The surface this nanobody covers is a mostly greasy patch of strands, rich in aromatic side chains and framed by loops that carry acidic residues and an arginine. It belongs to a CULT domain-containing protein from Gammaproteobacteria; CULT domains share the fold of the thalidomide-binding domain of human cereblon. All structures and binding outcomes described here were computed; none was measured in a laboratory.

Target sequence: MDYLDKKPPSPPPDTVERWLPDLADPLTDTQAGPEVIDGEPQVRCRACLNQLTSSSELIPVEGVCQHFFTNPEGIGFDLQTYLRVPGVELGGSPTEYFSWFPGFAWQHAFCRRCHGQMGWYFSCDGEAGFFGLITDRLLLD

Starting nanobody sequence: QVQLQESGGGLVQAGGSLRLSCAASGSPVRKYVTTWYRQAPGKQREWVATMFSGGKLTYASSVEGRFTLSRDNAKNTVYLQMNSLKPEDTAVYYCNLSDAWDSYWGQGTQVTVSS

Structure prediction before any mutation:
């Protein structure tokens, strides 16, 4: 009920917050971790083919990875939820104003290459959260 | 630099319990989304459970009701309590800490559930 009735509000100011990790290079590998699964499908910006993330980053939120929401103007969004999306940059300060996910503030997420909106980043108390990417703006392998 | 140390795996009989630990250093664990995955030989890695930074918990249907996530901020550690274990739970279990940009993995801990 609550998530289906909520819609993203008007965009916040177009200002990147400095409290976000300023060292986040989404393509930098870590030194330790499990073996990367070769052949994982890539998730790319449909408009410019920039690599955004991989299918291994899909994560259930509220029990599902796929969500449908409608904004106040009646525009529907089919979202896939991802844990990490290195290929985007965040816009503005987090705001809870009409968030689709109760308790999570949101920021717009834009492709780092072409700057098209790919979705939103949902976070809690300035801490890490998850991305909702607009499925029809993605090219899935 | 965040580093993770997983522990608590081992051999256990079906119906038994294990508690996995994921201890983090270099940054507070509560700043990250914590996810447990598991991978059995010859299978794709499977999502098990997630604790979002706000404390919201979600579980795979195959483990819901049997596995419980918790966090001890003072010890900078996230736990996966695994009860009523089945042979199908046999796998290497991996802890992942992620924010929007970076992902940190443990080396994995083996859980083997015998019949």

Numbering runs sequentially along each chain as shown, not by an antibody scheme.

In the starting model, the binder's CDR3 lay over the greasy strands. Its Trp101 sat against the target's Val88, Leu90 and Phe131, and its Ala100 paired backbone to backbone with the target's Val85 beside Tyr121 and Phe131. The binder's CDR2 placed Phe52 against the target's Val61, Phe104 and Phe130, while Lys56 formed a salt bridge with the target's Glu62. In CDR1, Val33 met the target's Leu83, Ala128 and Gly129, and Arg30 formed a salt bridge with the target's Glu127. This design was the first reference.

## Variant 1: Thr35Phe, Ala100Leu and Asp102Val

This variant combined one swap in CDR1 with two in CDR3, and it scored far below the reference. Ala100 had fitted against the target's Tyr121 and Phe131, whereas Thr35 and Asp102 had made only marginal contact with the target. The model gave no reliable placement for the new side chains. The larger Leu100 may have crowded the aromatic pair, but the three swaps were not separated. The reference stayed.

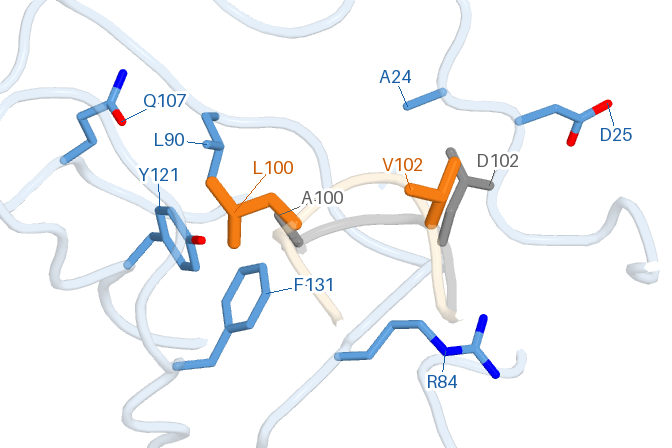
Ala100Leu and Asp102Val laid onto the earlier design's pose, near the target's Arg84, Leu90, Tyr121 and Phe131; the old side chain is gray, the new one orange and the target's residues blue. Each close-up shows one of several predicted models, with close polar atoms joined by dashes; the discussion ignores those that don't recur across predictions.

## Variant 2: Val33Ala, Ser98Met and Asp102Gln

With one swap in CDR1 and two in CDR3, computed binding went far down. Val33 had rested against the target's Leu83, Ala128 and Gly129, and Ser98 had also touched Leu83. None of the replacements settled into a trustworthy position. Ala33 offers less greasy surface than valine, which may have weakened that contact, though the blame cannot be assigned to one swap. The reference was unchanged.

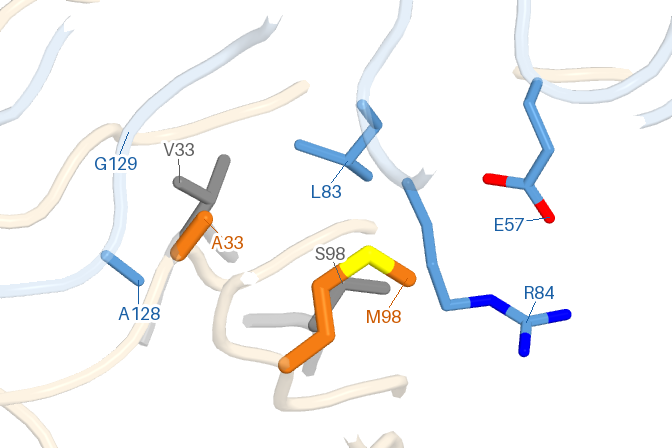
Val33Ala and Ser98Met near the target's Leu83, Arg84, Ala128 and Gly129.

## Variant 3: Phe52Thr and Gly54Thr

These two CDR2 swaps were predicted to be severely damaging. Phe52 had filled a greasy area formed by the target's Val61, Phe104 and Phe130; Gly54 had only brushed the target's Cys124. The modelled interface was too uncertain to show what either threonine did. A likely factor is that Thr52 is smaller and more polar than the phenylalanine it replaced, but the effect of Gly54Thr was not isolated. The reference was kept.

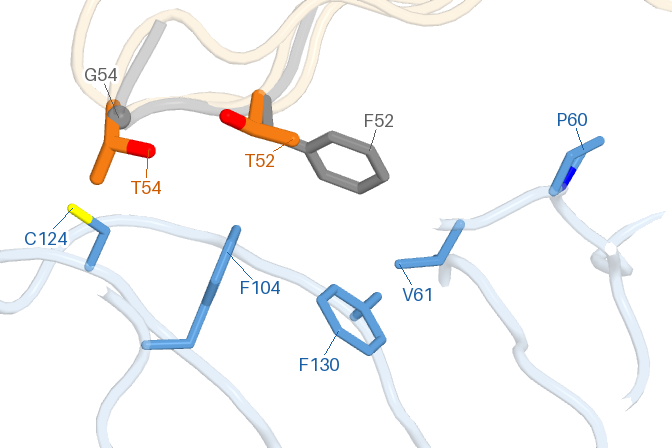
Phe52Thr and Gly54Thr laid onto the earlier design's pose, near the target's Val61, Phe104, Cys124 and Phe130.

## Variant 4: Phe52Tyr, Ser98Asp and Asp102Lys

One CDR2 swap and two CDR3 swaps together underperformed in silico by a wide margin. Tyr52 kept an aromatic ring where Phe52 had met the target's Val61, Phe104 and Phe130, while Asp98 brought a negative charge to the spot facing the target's Leu83. No new contact could be trusted. The charge beside greasy Leu83 is one plausible problem, yet any of the three swaps could have contributed. The reference did not change.

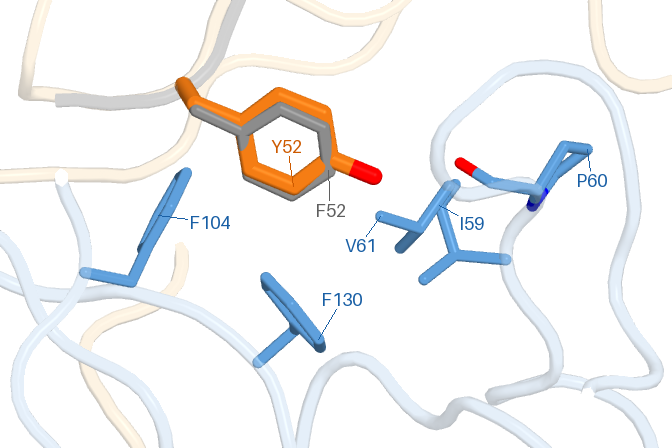
Phe52Tyr laid onto the earlier design's pose, near the target's Val61, Phe104 and Phe130.

## Variant 5: Lys31Ser and Ser53Ile

A CDR1 swap and a CDR2 swap were made together, and the result scored far below the reference. Lys31 had paired with the target's Ala128 backbone to backbone. Ser53 had lain against the target's Glu127, with its side chain hydrogen-bonded to the backbone of Ala128. The model could not say with confidence where Ser31 or Ile53 went, so the contacts leave the drop unexplained. The reference stayed in place.

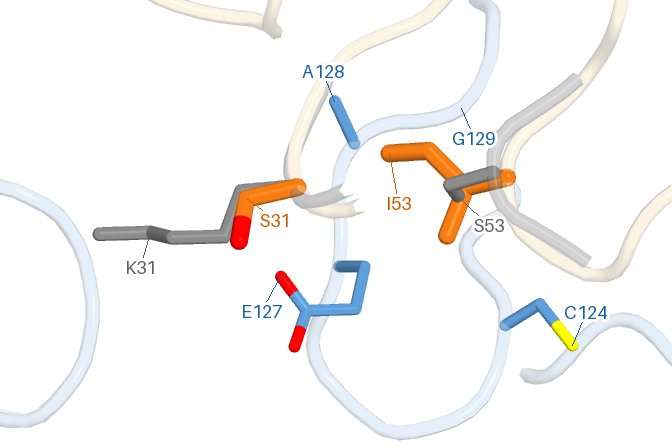
Lys31Ser and Ser53Ile laid onto the earlier design's pose, near the target's Cys124, Glu127, Ala128 and Gly129.

## Variant 6: Ser103Asp

This single swap, late in CDR3, sent computed binding far down. Ser103 had rested against the target's Arg84. Asp103 kept that contact and added a salt bridge to Arg84, but it also brought its negative charge close to the target's Glu57. Repulsion between the two acids may have been part of the cost, although the contacts alone do not account for so large a fall. The reference was retained.

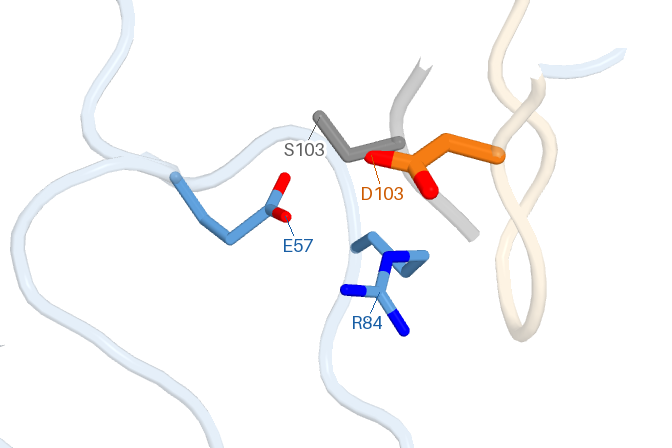
Ser103Asp between the target's Glu57 and Arg84.

## Variant 7: Ser98Tyr and Ala100Trp

Two CDR3 positions received large aromatic side chains, a change predicted to be strongly damaging. Ser98 had touched the target's Leu83, and Ala100 had sat close to Tyr121 and Phe131 while its backbone paired with Val85. Neither new ring was placed dependably. Trp100 was probably too bulky for a site that had held alanine, but Ser98Tyr may also have done harm. The reference carried on unaltered.

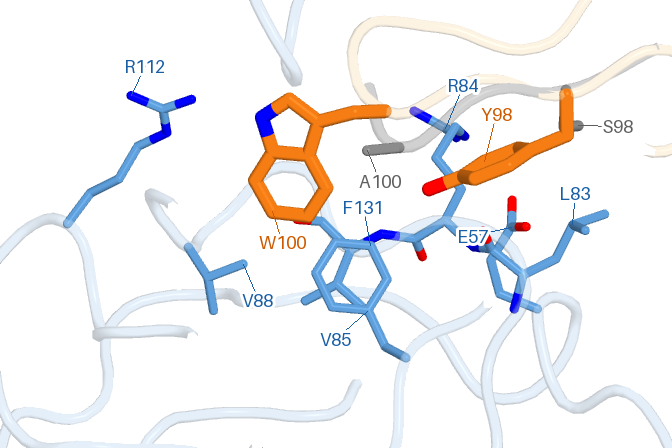
Ser98Tyr and Ala100Trp laid onto the earlier design's pose, near the target's Leu83, Val85, Val88 and Phe131.

## Variant 8: Ala100Ser

Here Ala100 in CDR3 was swapped alone, and the variant scored far below the reference. The methyl group of Ala100 had faced the target's Tyr121 and Phe131, with the backbone paired to Val85. The model lost confidence in this region once serine was present. Serine is close to alanine in size, so its polar hydroxyl against greasy aromatic surface is the likelier difficulty. The reference remained.

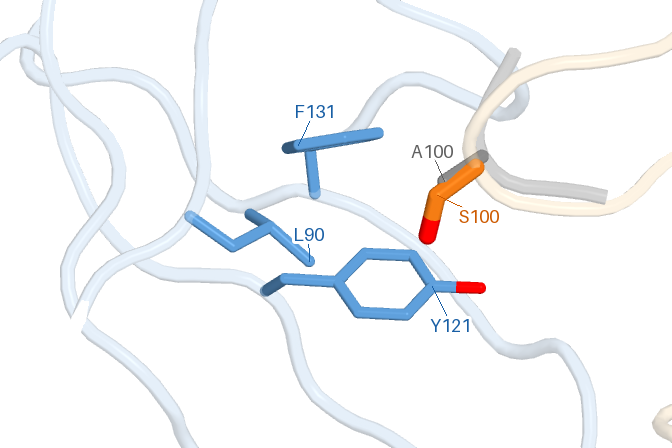
Ala100Ser laid onto the earlier design's pose, near the target's Leu90, Tyr121 and Phe131.

## Variant 9: Phe52Leu and Asn96Trp

This pairing of a CDR2 swap with a CDR3 swap underperformed in silico, again by a large amount. Phe52 had been in contact with the target's Val61, Phe104 and Phe130, and Asn96 had barely reached the target's Leu83. Positions for both new side chains were unreliable. Leu52 is greasy but lacks an aromatic ring, which may matter beside two phenylalanines; the bulky Trp96 could equally have been at fault. The reference was not replaced.

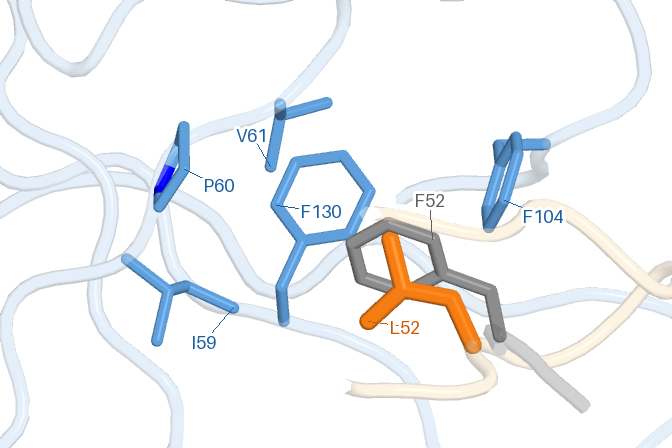
Phe52Leu near the target's Val61, Phe104 and Phe130.

## Variant 10: Lys31Arg and Trp101Asp

One swap in CDR1 and one in CDR3 drove computed binding far down. Trp101 had covered the target's Val88, Leu90 and Phe131, and its backbone had hydrogen-bonded to Arg84. Lys31 had contributed backbone pairing with Ala128. No dependable contacts emerged for either replacement. Asp101 put a small, charged group where a broad greasy ring had been, a probable reason for the loss, although Lys31Arg was not tested apart from it. The reference stood.

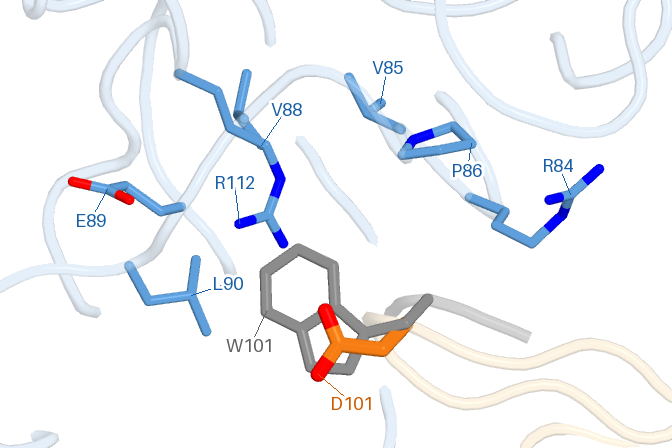
Trp101Asp near the target's Arg84, Val88, Leu90 and Arg112.

## Variant 11: Lys31Ser and Ser53Pro

This CDR1 and CDR2 pair scored above the reference. Ser31 kept the backbone pairing with the target's Ala128 and gained a hydrogen bond to Glu127. Pro53 gave up the side-chain hydrogen bond that Ser53 had made, but lay against both Glu127 and Ala128. The binder's Phe52 also gained contact with Gly129 and lost Val61.

Small, polar Ser31 may suit acidic Glu127, though the two swaps share the credit. Compared with variant 5, which had the same Ser31, proline was clearly preferred to isoleucine at position 53. This variant became the reference.

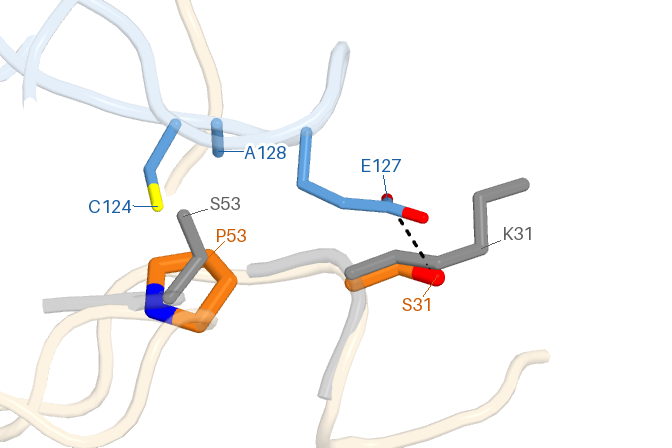
Lys31Ser and Ser53Pro near the target's Cys124, Glu127 and Ala128.

## Variant 12: Gly54Asn

A single swap in CDR2 was predicted to be advantageous. Gly54 had hardly met the target's Cys124. Asn54 sat firmly against it, and its side chain hydrogen-bonded to the backbone of the target's Gly103; the neighboring Pro53 also gained contact with Cys124. The polar amide probably helped by supplying a hydrogen bond that glycine, with no side chain, could not make. This variant was carried forward as the reference.

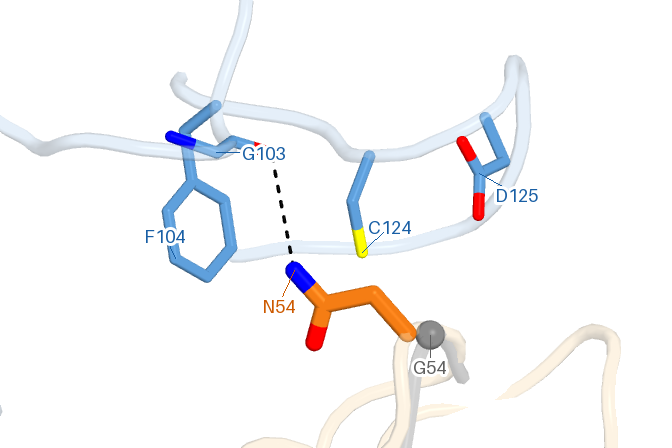
Gly54Asn near the target's Gly103, Phe104 and Cys124.

## Variant 13: Arg30His, Phe52Val and Asn96Ile

With swaps spread over all three CDRs, this variant scored far below the reference. Arg30 had held a salt bridge with the target's Glu127, Phe52 had covered Phe104, Gly129 and Phe130, and Asn96 had barely touched Leu83. The new arrangement was too uncertain to interpret. Val52 is smaller than phenylalanine and has no ring, a plausible weakness here, but the three swaps cannot be told apart. The reference held.

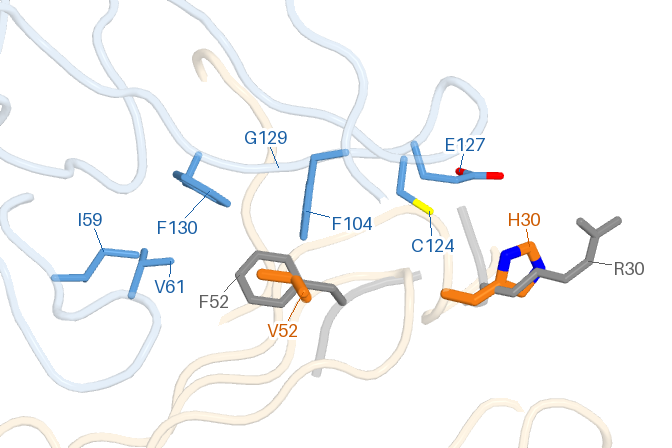
Arg30His and Phe52Val near the target's Phe104, Glu127, Gly129 and Phe130.

## Variant 14: Thr35Ile, Thr58Asp and Asp99Thr

One swap in each CDR made up this variant, and it outperformed the reference in silico. Thr35 had only grazed the target's Leu83; Ile35 lay against both Leu83 and Ile59. Asp58 made a side-chain hydrogen bond to the backbone of the target's Glu62, where Thr58 had made only slight contact. Thr99 settled against Ala128, and the binder's Trp47 gained contact with Ile59. Greasy Ile35 facing greasy target residues may have helped, but the gain belongs to the set. This variant became the reference.

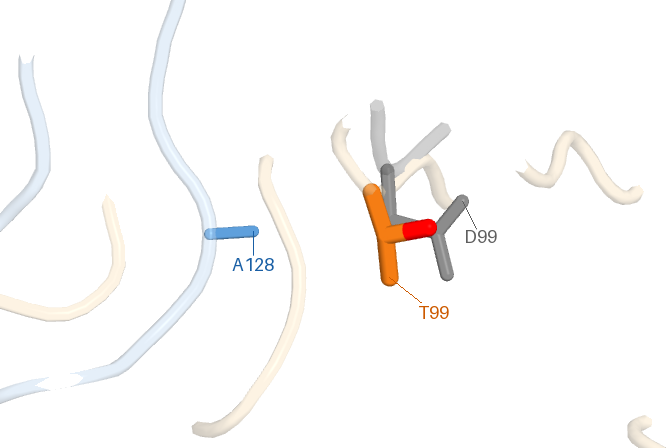
Asp99Thr near the target's Ala128.

## Variant 15: Asp58Asn and Ala100Val

A CDR2 swap and a CDR3 swap together were predicted to be severely damaging. Asn58 kept the side-chain hydrogen bond to the backbone of Glu62 and added one to Gly63. Val100 still touched the target's Tyr121 and Phe131, but its backbone pairing with Val85 was gone. Other losses were Ser31's pairing with Ala128, Trp47's contact with Ile59 and Thr99's with Ala128. The extra bulk of valine may have disturbed the fit, though Asp58Asn was not cleared by a separate test. The reference stayed as it was.

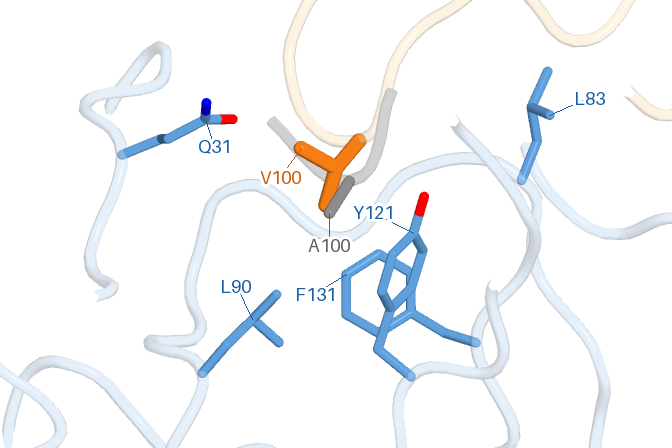
Ala100Val near the target's Leu83, Leu90, Tyr121 and Phe131.

## Variant 16: Val33Glu and Ser103Trp

Computed binding went far down with this CDR1 and CDR3 pair. Val33 had faced the target's Leu83, Ala128 and Gly129, and Ser103 had rested against Arg84. The model offered no firm picture of either new side chain. Glu33 placed a negative charge in a mostly greasy spot, which likely counted against it, but Ser103Trp may have added to the damage. The reference was preserved.

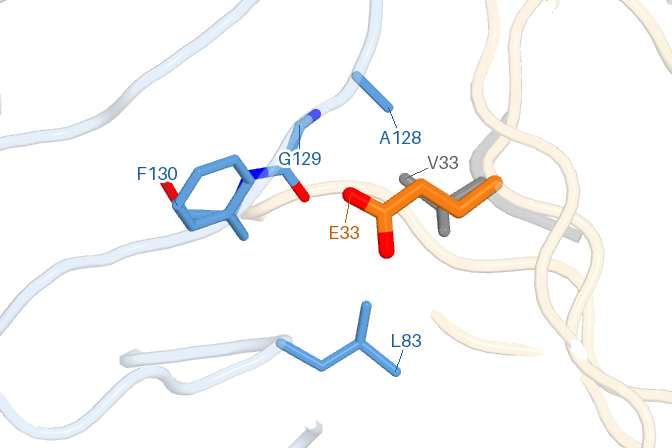
Val33Glu laid onto the earlier design's pose, near the target's Leu83, Ala128, Gly129 and Phe130.

## Variant 17: Val29Ile, Ile35Thr and Ser103Asp

Two CDR1 swaps and one in CDR3 were predicted to be tolerated, scoring level with the reference. Residue 29 had no steady contact with the target before or after. Thr35 lost the hold on Ile59 and barely touched Leu83. Asp103 again bridged to Arg84 while lying close to Glu57.

The binder shifted on the target: Lys56 exchanged its salt bridge with Glu62 for a hydrogen bond to the backbone of Pro102, and contacts from Thr99 to Ala128 and Trp101 to Pro86 disappeared. Gains and losses may have balanced, but the contacts do not show why Asp103 cost so much in variant 6 and not here. The reference was kept.

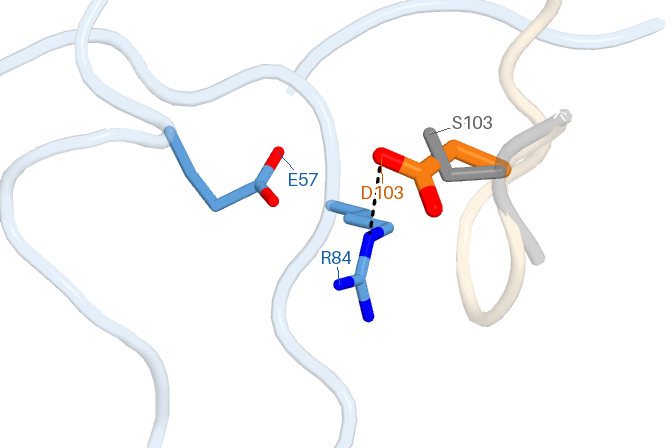
Ser103Asp near the target's Glu57 and Arg84, with the old binder laid onto the new pose.

## The final design

The best design overall was variant 14, which carried Lys31Ser, Thr35Ile, Ser53Pro, Gly54Asn, Thr58Asp and Asp99Thr. It scored far above the starting nanobody, and its interface was modelled with confidence.

Final nanobody sequence: QVQLQESGGGLVQAGGSLRLSCAASGSPVRSYVTIWYRQAPGKQREWVATMFPNGKLDYASSVEGRFTLSRDNAKNTVYLQMNSLKPEDTAVYYCNLSTAWDSYWGQGTQVTVSS

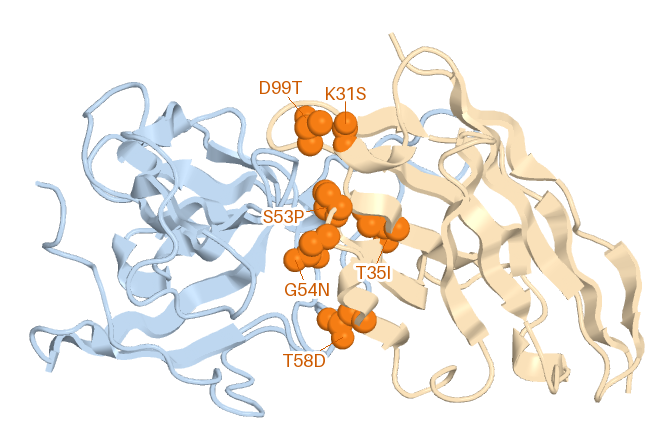
The whole final complex, with the target in pale blue, the binder in pale orange and the side chains that differ from the start as orange spheres.

## What this target wants from a binder

The predictions favored a greasy core with polar contacts around it. Alanine at binder position 100 had the clearest support: serine failed there alone, and leucine, tryptophan and valine failed in company. A small, nonpolar side chain beside the target's Tyr121 and Phe131 was the safest choice.

The predictions also favored keeping Phe52 against the target's Phe104 and Phe130, Trp101 over Val88, Leu90 and Phe131, and Val33 near Leu83. Every replacement tried at these positions scored far lower, but always alongside other swaps, so the evidence is suggestive rather than firm.

At the rim, Asn54 was favored on its own evidence, reaching the backbone of the target's Gly103. Pro53 was favored over isoleucine when Ser31 was present. Asp58 and Thr99 came with a gain, but their separate shares are unknown. Ile35 arrived with them, and its return to threonine was tolerated in a variant with other swaps.

The predictions advised against polar or bulky side chains at position 100 and, more tentatively, against charge at positions 33 and 101. An acid at position 103 deserved caution: it could pair with the target's Arg84, but it also approached Glu57, and its outcome depended on the rest of the design.